Biochemist: The target is the bacterial ribosomal silencing factor RsfS: MFLNENSLVIAKIAAAAAEDKKAKDTVILNLSKLTLIADYFVITSGDSEPQLKAISNFIMRKLKENKIRLLHYEGKPETGWILLDYGNVIVHIFSKEKRDFYDLEYIWQEAKKIRLLKRKKILKEGKQ

The starting antibody Fv, numbered sequentially along each chain, is: VH: EVTLKESGPALVKPTQTLTLTCTFSGFSLGVGSLIQGWIRQPPGKALEWLANINYGDAKEYNPSLKNRLTISKDTSKNQVVLTMTNMDPVDTATYYCARESPEGINVWGQGTMVTVSS VL: DIQMTQSPSSLSASVGDRVTITCLASEDISKDLAWYQQKPGKAPKLLIYAAKLLESGVPSRFSGSGSGTDYTLTISSLQPEDFATYYCQQSRKLPFTFGGGTKVEIK

The predicted pose of the binder on its target:
């Protein structure tokens, strides 16, 4: 499938997997109207090298279970930036320092953010 | 795999503006072209980082040269362009296009020698 | 700017020797350090990133170590193809500065 809806499903699986490994500040950016390099970025962070490894491994496991093939892997936990290329979806797993340094969210501030269901649920419960 | 190739003049006169173009190609352009930059090396001297640009058009310059440098991209041509104004003989160097990645600068062009003289 | 002081500026060694090159940063760079090898007329080649991780295809005789401000590149048994100039580079803060280089020559 080549539709944007399939790419959004991939992004949401990756984001949920990151949250399951207690990743911090997970966001999905919709880039499909801004650039041809990808439809979505998934950006998240971890507090330690072992956590960055755990987040990346779990994302890769969950997407493999859904028969989504990883095209390219770059970085290591030690660099503070791991990049998982799923074609139209790019997953960025950062240390806090490297997330602030590269600041992809500011660079792509015109991108629409896709809110996680877990975030919406928490906000809803706080208002009710 | 990403490859990079520099193009531009081999000879420039003092005070002229140098324009260099880096053309990149490869099947993983989304990953391979996130951050691209320029580094120069005068003959027999150390490497000097000049500038970089990312997909979001964010630009960073070496502060010692920022008044003379402009970096831009043309995504339709897979190109990054560097201009350097007011060239001087001390700017004679090999200019490299480079790709920055989570694993450092892991892809370099072969370099283009620019000589600045009358 | 973070200054990178590389030493020695040159050295002579024989095939089989152990070679150590040092790189000192003017402030803590938290292992955001790379080592490059450059042969005459060629572009630099990445050897080591994150202070200690080998780039793919780099022989295991190359190793990196260090933390904070002090970093080293070691070649455990120098080979004929290792005669080159070596550069360190920090990627902690812009501008990404390079060391002055270490030329490794045959004795």
């Amino acid at each position: 499938m080549f539709l944007n809806e399939n790419s959004l499903v991939i992004a949401k699986i990756a984001a949920a997997a990151a949250e399951d490994k207690k990743a911090k500040d997970t966001v999905i950016l919709n880039l499909s109207k801004l650039t041809l390099i990808a439809d979505y970025f998934v950006i998240t962070s971890g507090d330690s090298e072992p956590q960055l490894k755990a987040i990346s491994n779990f994302i890769m496991r969950k997407l493999k279970e859904n028969k989504i093939r990883l095209l390219h892997y770059e970085g290591k936990p030690e660099t503070g930036w791991i990049l998982l290329d799923y074609g139209n979806v790019i997953v960025h797993i950062f240390s806090k320092e490297k997330r602030d340094f590269y600041d992809l969210e500011y660079i792509w501030q015109e991108a629409k953010k896709i809110r996680l269901l877990k975030r919406k649920k928490i906000l809803k419960e706080g208002k009710q | 795999e990403v490859t990079l190739k520099e193009s531009g003049p081999a000879l420039v006169k003092p005070t002229q503006t140098l324009t260099l173009t880096c053309t990149f190609s490869g099947f993983s352009l989304g990953v391979g072209s996130l951050i691209q930059g320029w580094i120069r090396q005068p003959p027999g001297k150390a490497l000097e980082w000049l500038a970089n640009i990312n997909y979001g058009d964010a630009k960073e310059y070496n502060p010692s040269l920022k008044n003379r440098l402009t970096i831009s991209k043309d995504t339709s041509k897979n190109q990054v362009v560097l201009t350097m104004t007011n060239m001087d003989p001390v700017d004679t160097a090999t200019y490299y296009c480079a790709r920055e990645s989570p694993e450092g600068i892991n892809v370099w062009g072969q370099g283009t020698m620019v000589t600045v003289s009358s | 700017d973070i200054q990178m002081t590389q030493s020695p500026s040159s050295l002579s060694a024989s095939v089989g020797d152990r070679v150590t090159i040092t790189c000192l940063a003017s402030e803590d760079i938290s292992k955001d350090l790379a080592w490059y090898q450059q042969k005459p007329g060629k572009a630099p080649k990445l050897l080591i990133y994150a202070a200690k991780l080998l780039e793919s295809g780099v022989p295991s005789r190359f190793s990196g170590s260090g933390s904070g401000t002090d970093y080293t590149l070691t070649i455990s048994s120098l080979q004929p193809e290792d005669f080159a100039t070596y550069y360190c580079q920090q990627s902690r803060k812009l501008p990404f500065t390079f060391g002055g280089g270490t030329k490794v020559e045959i004795k």

Structural biologist: All structures and binding outcomes here are computer predictions, not measurements.

Biochemist: What does VH N54L do?

Structural biologist: VH Asn54, in CDR-H2, rests against target Ile107. The mutant ranks better and becomes the baseline. Leucine keeps that contact and adds target Tyr102, so a nonpolar side chain probably suits this hydrophobic patch better than an amide.

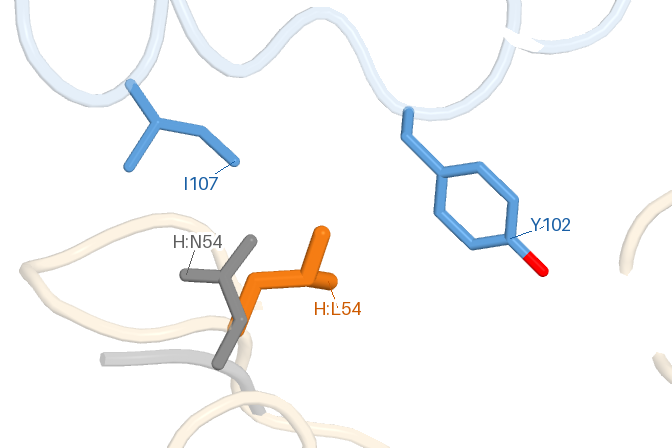
VH N54L, with the old side chain gray, the new one orange, and target Tyr102 and Ile107 blue. The close-ups each come from a single predicted structure, whose polar contacts are dashed; the text follows the consensus of the predictions, so the two can differ.

Biochemist: And VH Y55V with VH P102Y?

Structural biologist: VH Tyr55 touches target Trp108, while VH Pro102, in CDR-H3, lies against target Glu74, Gly75 and Trp81. Predicted affinity decreases sharply. No reliable binding pose emerges, so contacts cannot tell us which change is responsible.

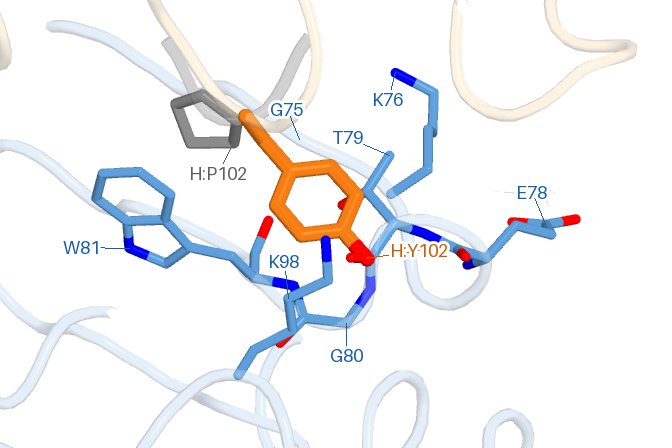
VH P102Y laid onto the earlier pose, near target Gly75, Thr79 and Trp81.

Biochemist: What about VL L53S, in CDR-L2?

Structural biologist: The leucine contacts target Lys76 and Glu78. Serine is disfavored by the calculation. It hydrogen-bonds to Glu78, but the Lys76 contact goes, as does the bond from VH Glu103 to the target's Gly75 backbone. The new bond apparently cannot repay those losses.

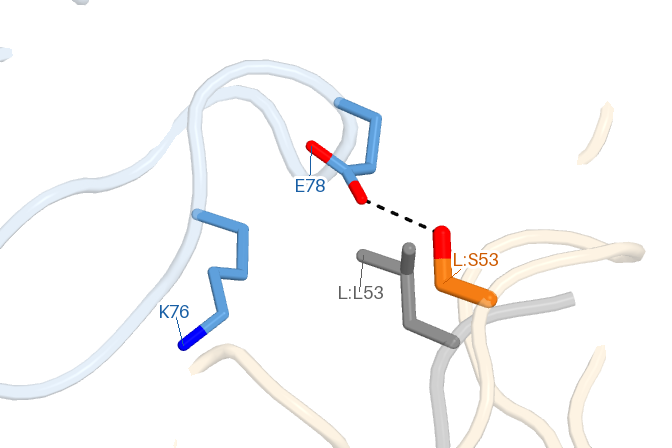
VL L53S beside target Lys76 and Glu78.

Biochemist: How does VH Y55F fare?

Structural biologist: The tyrosine leans on target Trp108. Without its hydroxyl, the design ranks about the same, so the baseline stays. Phenylalanine meets target Trp81, Leu104, Ile107 and Trp108, although these wider contacts bring no clear gain. The hydroxyl seems dispensable.

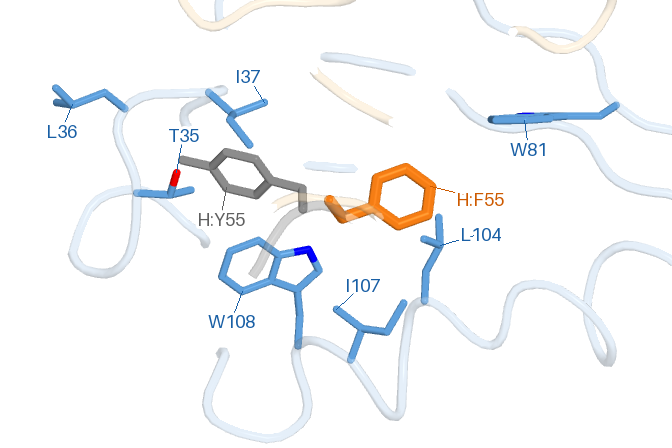
VH Y55F among target Trp81, Leu104, Ile107 and Trp108.

Biochemist: Suppose VH V31I and VH E60H come together?

Structural biologist: VH Val31, in CDR-H1, touches target Asp85, and VH Glu60 has no stable target partner. The pair is superior by the score, and both changes enter the baseline. The isoleucine contacts target Ile90, while the histidine also lacks a steady partner. Better hydrophobic matching may help, but neither change is tested alone.

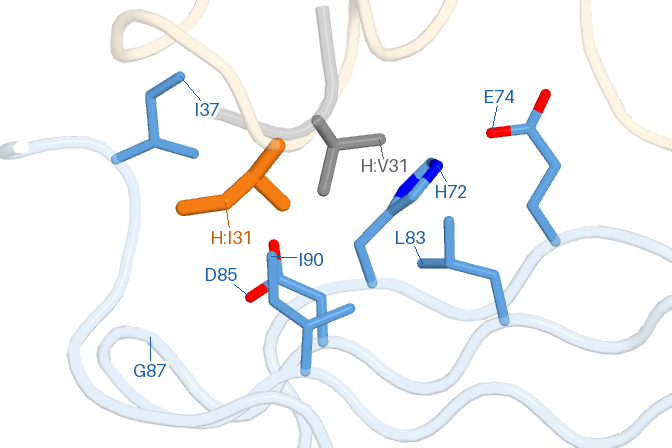
VH V31I near target His72, Leu83, Asp85 and Ile90.

Biochemist: What happens with VH P102L?

Structural biologist: The proline sits against target Glu74, Gly75 and Trp81. This mutant ranks worse. Leucine retains those contacts and makes a backbone hydrogen bond to Glu74, but VH Asn106 loses its own bond to that residue, and VH Ile35 leaves target Tyr102. Proline's rigid ring may hold the loop in a shape that supports other contacts.

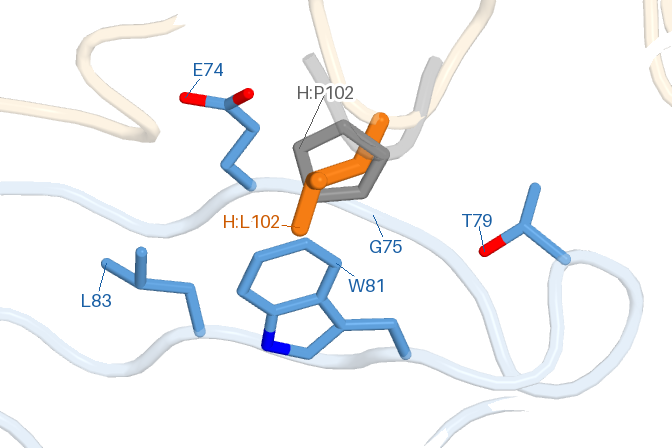
VH P102L with target Glu74, Gly75 and Trp81.

Biochemist: And VL Y49H, in the framework?

Structural biologist: The tyrosine lies against target Lys76 and Thr79. Histidine is computed to be strongly unfavorable. It keeps only Lys76, and both VH Pro102 and VH Asn106 lose interactions with target Glu74. The larger ring plausibly helps seat this whole region.

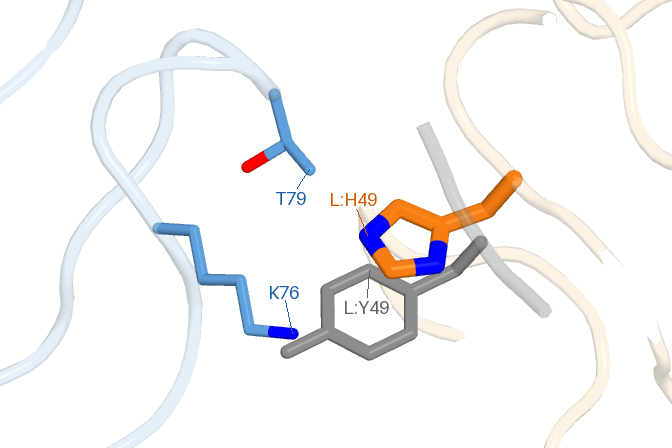
VL Y49H beside target Lys76 and Thr79.

Biochemist: What comes of VL F96L, in CDR-L3?

Structural biologist: The phenylalanine meets target Phe101. Predicted affinity decreases. Leucine finds no lasting contact, suggesting that it lacks the ring's reach. VH Tyr55 also loses target Phe41, and VH Pro102 loses target Gly75.

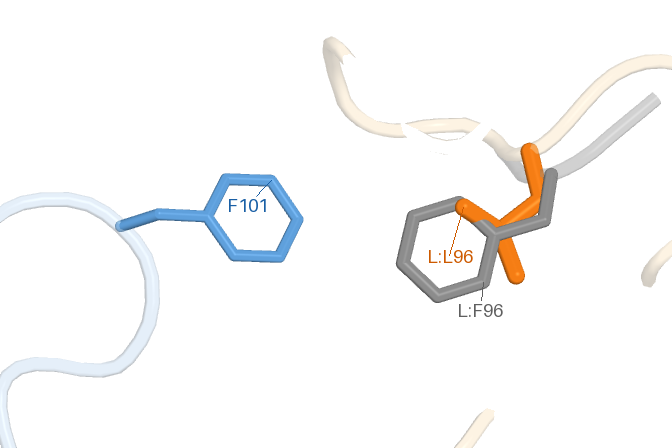
VL F96L with target Phe101.

Biochemist: What if VH Y55F is paired with VH S101R?

Structural biologist: In this baseline, VH Tyr55 touches target Ile37, Phe41 and Trp108, and VH Ser101 hydrogen-bonds to target Glu74. The mutant is inferior by the score. Phenylalanine trades Ile37 for target Leu104. Arginine forms a salt bridge with Glu74, which loses its interactions with VH Pro102 and VH Asn106. Since Y55F is neutral on the earlier baseline, crowding by arginine is the likelier cause.

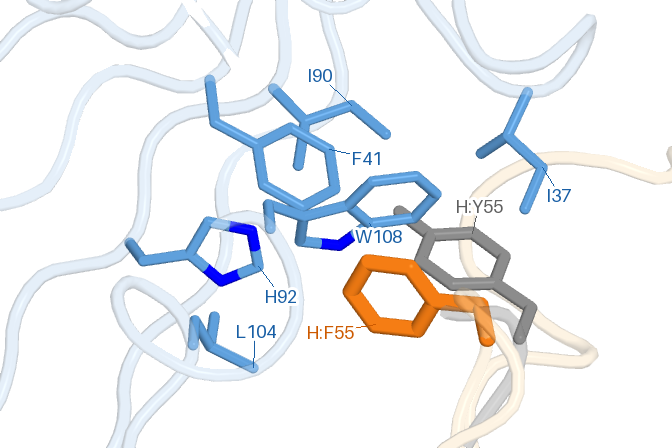
VH Y55F among target Ile37, Phe41, Leu104 and Trp108.

Biochemist: How about VH L34Q with VL R92L?

Structural biologist: VH Leu34, in CDR-H1, rests on target Trp81, while VL Arg92, in CDR-L3, only grazes target Glu97 and Phe101. Together the changes rank far worse. The antibody cannot be placed with confidence. Added polarity beside the tryptophan or the lost positive charge could be responsible.

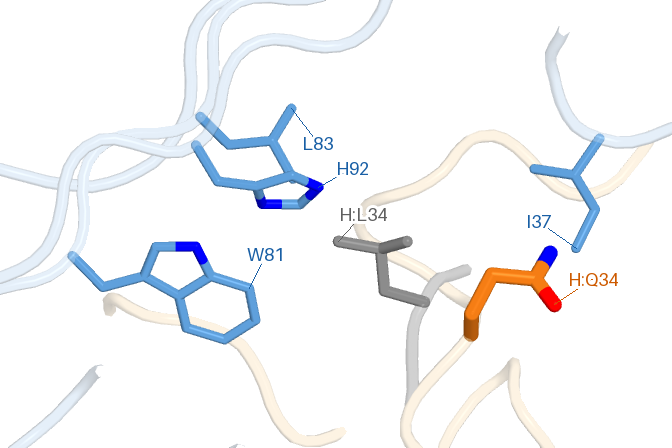
VH L34Q near target Ile37, Trp81, Leu83 and His92.

Biochemist: And VH P102N?

Structural biologist: The proline contacts target Glu74, Gly75 and Trp81. Asparagine is heavily disfavored by the calculation. It keeps only Trp81, hydrogen-bonding to that residue's backbone. VH Asn106, VH Tyr55 and VL Ala50 lose target Glu74, Phe41 and Glu78, respectively, which again suggests that proline organizes the wider interface.

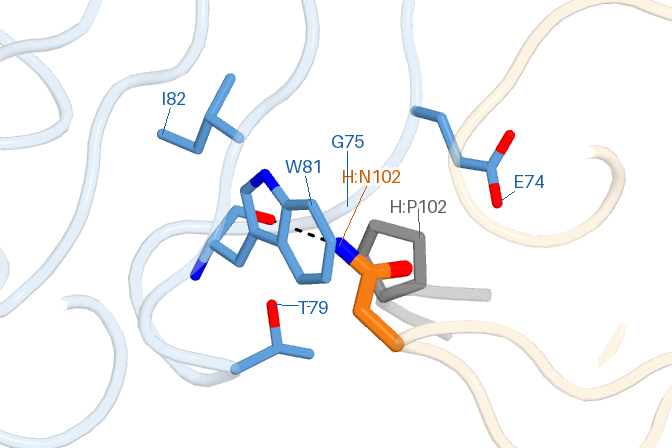
VH P102N with target Glu74, Gly75 and Trp81.

Biochemist: What do VH L34M and VL Y49Q do together?

Structural biologist: The leucine touches target Trp81, and the tyrosine target Lys76 and Thr79. Predicted affinity decreases greatly, and there is no trustworthy pose to inspect. Losing the tyrosine is a reasonable suspect given VL Y49H, but methionine may contribute.

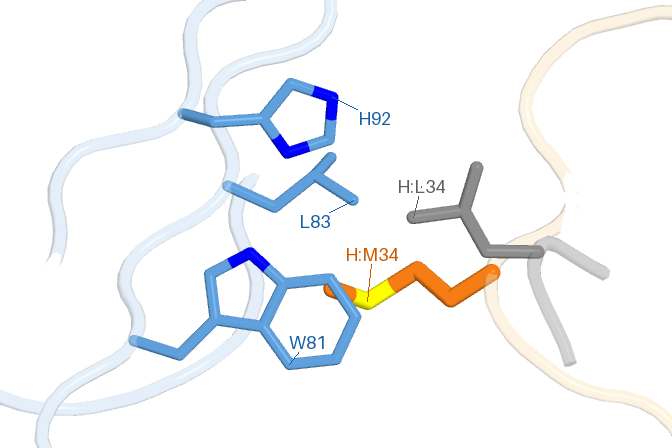
VH L34M laid onto the earlier pose, near target Trp81, Leu83 and His92.

Biochemist: Where does VH P102V land?

Structural biologist: It replaces the same proline against target Glu74, Gly75 and Trp81, and ranks far worse. Valine makes a backbone hydrogen bond to Glu74 but loses Gly75. As with leucine and asparagine, the bond from VH Asn106 to Glu74 disappears. Being small and nonpolar seems no substitute for proline's backbone constraint.

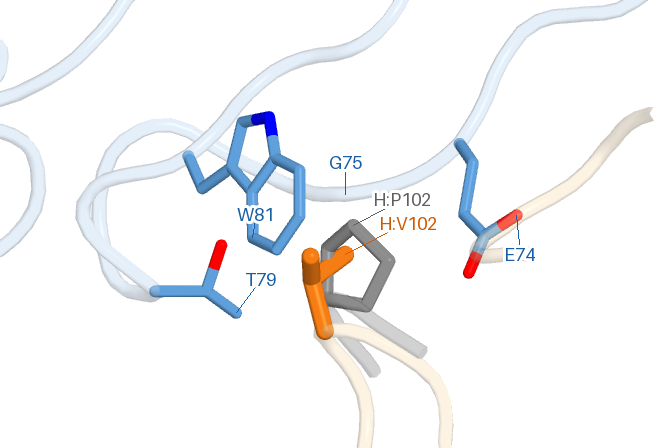
VH P102V beside target Glu74, Gly75 and Trp81.

Biochemist: What about VH L34I?

Structural biologist: The leucine sits on target Trp81. Predicted affinity is essentially unchanged, and the baseline keeps leucine. Isoleucine merely brushes target Trp81, Leu83 and His92, so close packing here may not be essential.

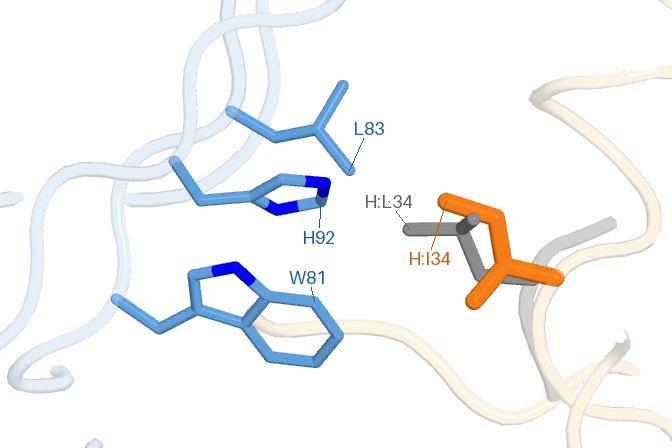
VH L34I near target Trp81, Leu83 and His92.

Biochemist: And VH D57I, in CDR-H2?

Structural biologist: The aspartate has no consistent target contact. Isoleucine is computed to be favorable and joins the baseline. It reaches target Ile107 and Trp108, probably covering hydrophobic surface that suits a carboxylate poorly. Elsewhere, VH Ile31 gains target His72 and VL Arg92 forms a salt bridge with target Glu97, though VH Ile35 loses target Tyr102.

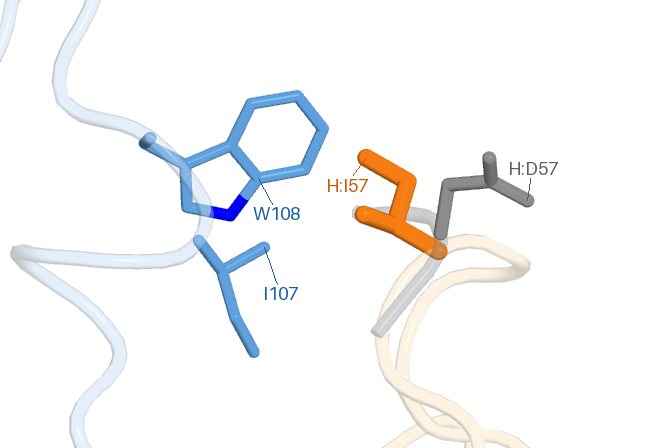
VH D57I with target Ile107 and Trp108.

Biochemist: How does VH E103S fare with VL R92Y?

Structural biologist: VH Glu103, in CDR-H3, hydrogen-bonds to the target's Gly75 backbone and forms a salt bridge with target Lys76. VL Arg92 pairs with target Glu97. The mutant is inferior by the score. Serine hardly reaches Gly75, and tyrosine offers Glu97 a hydrogen bond instead. Losing both salt bridges may matter, but the effects are not separated.

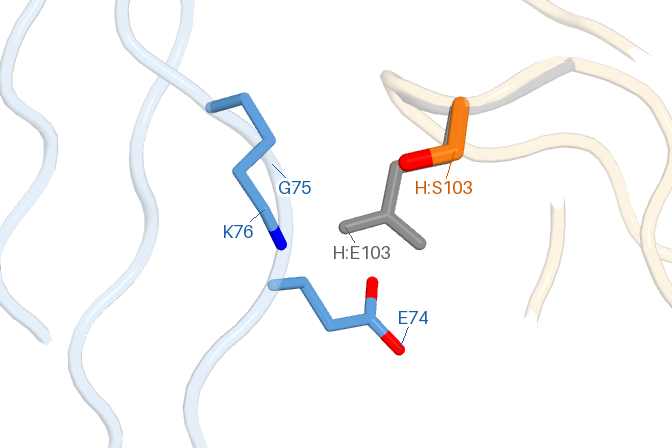
VH E103S near target Glu74, Gly75 and Lys76.

Biochemist: And VH E103T alone?

Structural biologist: It replaces that same glutamate bound to target Gly75 and Lys76. The ranking hardly moves, so glutamate stays. Threonine touches Gly75 without the hydrogen bond or salt bridge, while VH Ile31 gains target Leu83. Those polar bonds appear dispensable, or the new packing offsets their loss.

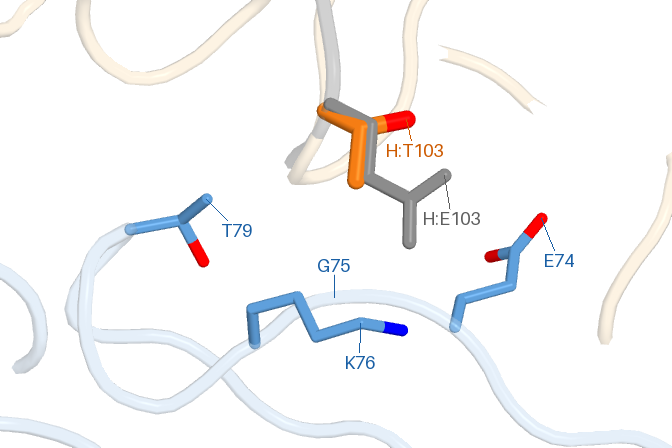
VH E103T beside target Glu74, Gly75, Lys76 and Thr79.

Biochemist: Which design ranks best overall?

Structural biologist: The one carrying V31I, N54L, D57I and E60H, all in VH. It ranks far better than the start, and its interface is predicted with confidence: VH: EVTLKESGPALVKPTQTLTLTCTFSGFSLGIGSLIQGWIRQPPGKALEWLANILYGIAKHYNPSLKNRLTISKDTSKNQVVLTMTNMDPVDTATYYCARESPEGINVWGQGTMVTVSS VL: DIQMTQSPSSLSASVGDRVTITCLASEDISKDLAWYQQKPGKAPKLLIYAAKLLESGVPSRFSGSGSGTDYTLTISSLQPEDFATYYCQQSRKLPFTFGGGTKVEIK

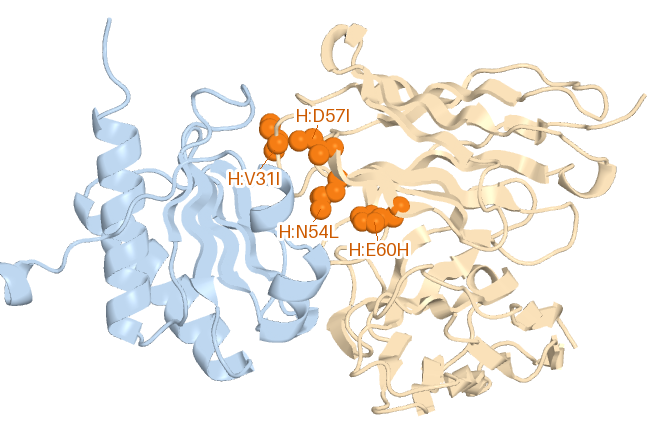
The final complex, with the target pale blue, the binder pale orange and the changed side chains as orange spheres.

Biochemist: So what does this target want from a binder?

Structural biologist: The predictions favor hydrophobic coverage of target Tyr102, Ile107 and Trp108, using leucine at VH 54, isoleucine at VH 57 and an aromatic ring at VH 55. They favor proline at VH 102 against target Glu74, Gly75 and Trp81, with nonpolar residues at VH 31, 34 and 35, though the evidence for those three is less direct.

In VL, they prefer Tyr49 and Leu53 against target Lys76, and VL Phe96 against target Phe101. Modelled salt bridges link VH Arg99, VL Asp32 and VL Arg92 to target Glu74, Lys98 and Glu97, respectively, but none is tested alone. VH 103 accepts glutamate or threonine.

The calculations argue against replacing the proline, shrinking the VL packing residues, or accepting a new polar bond at the cost of the surrounding contacts.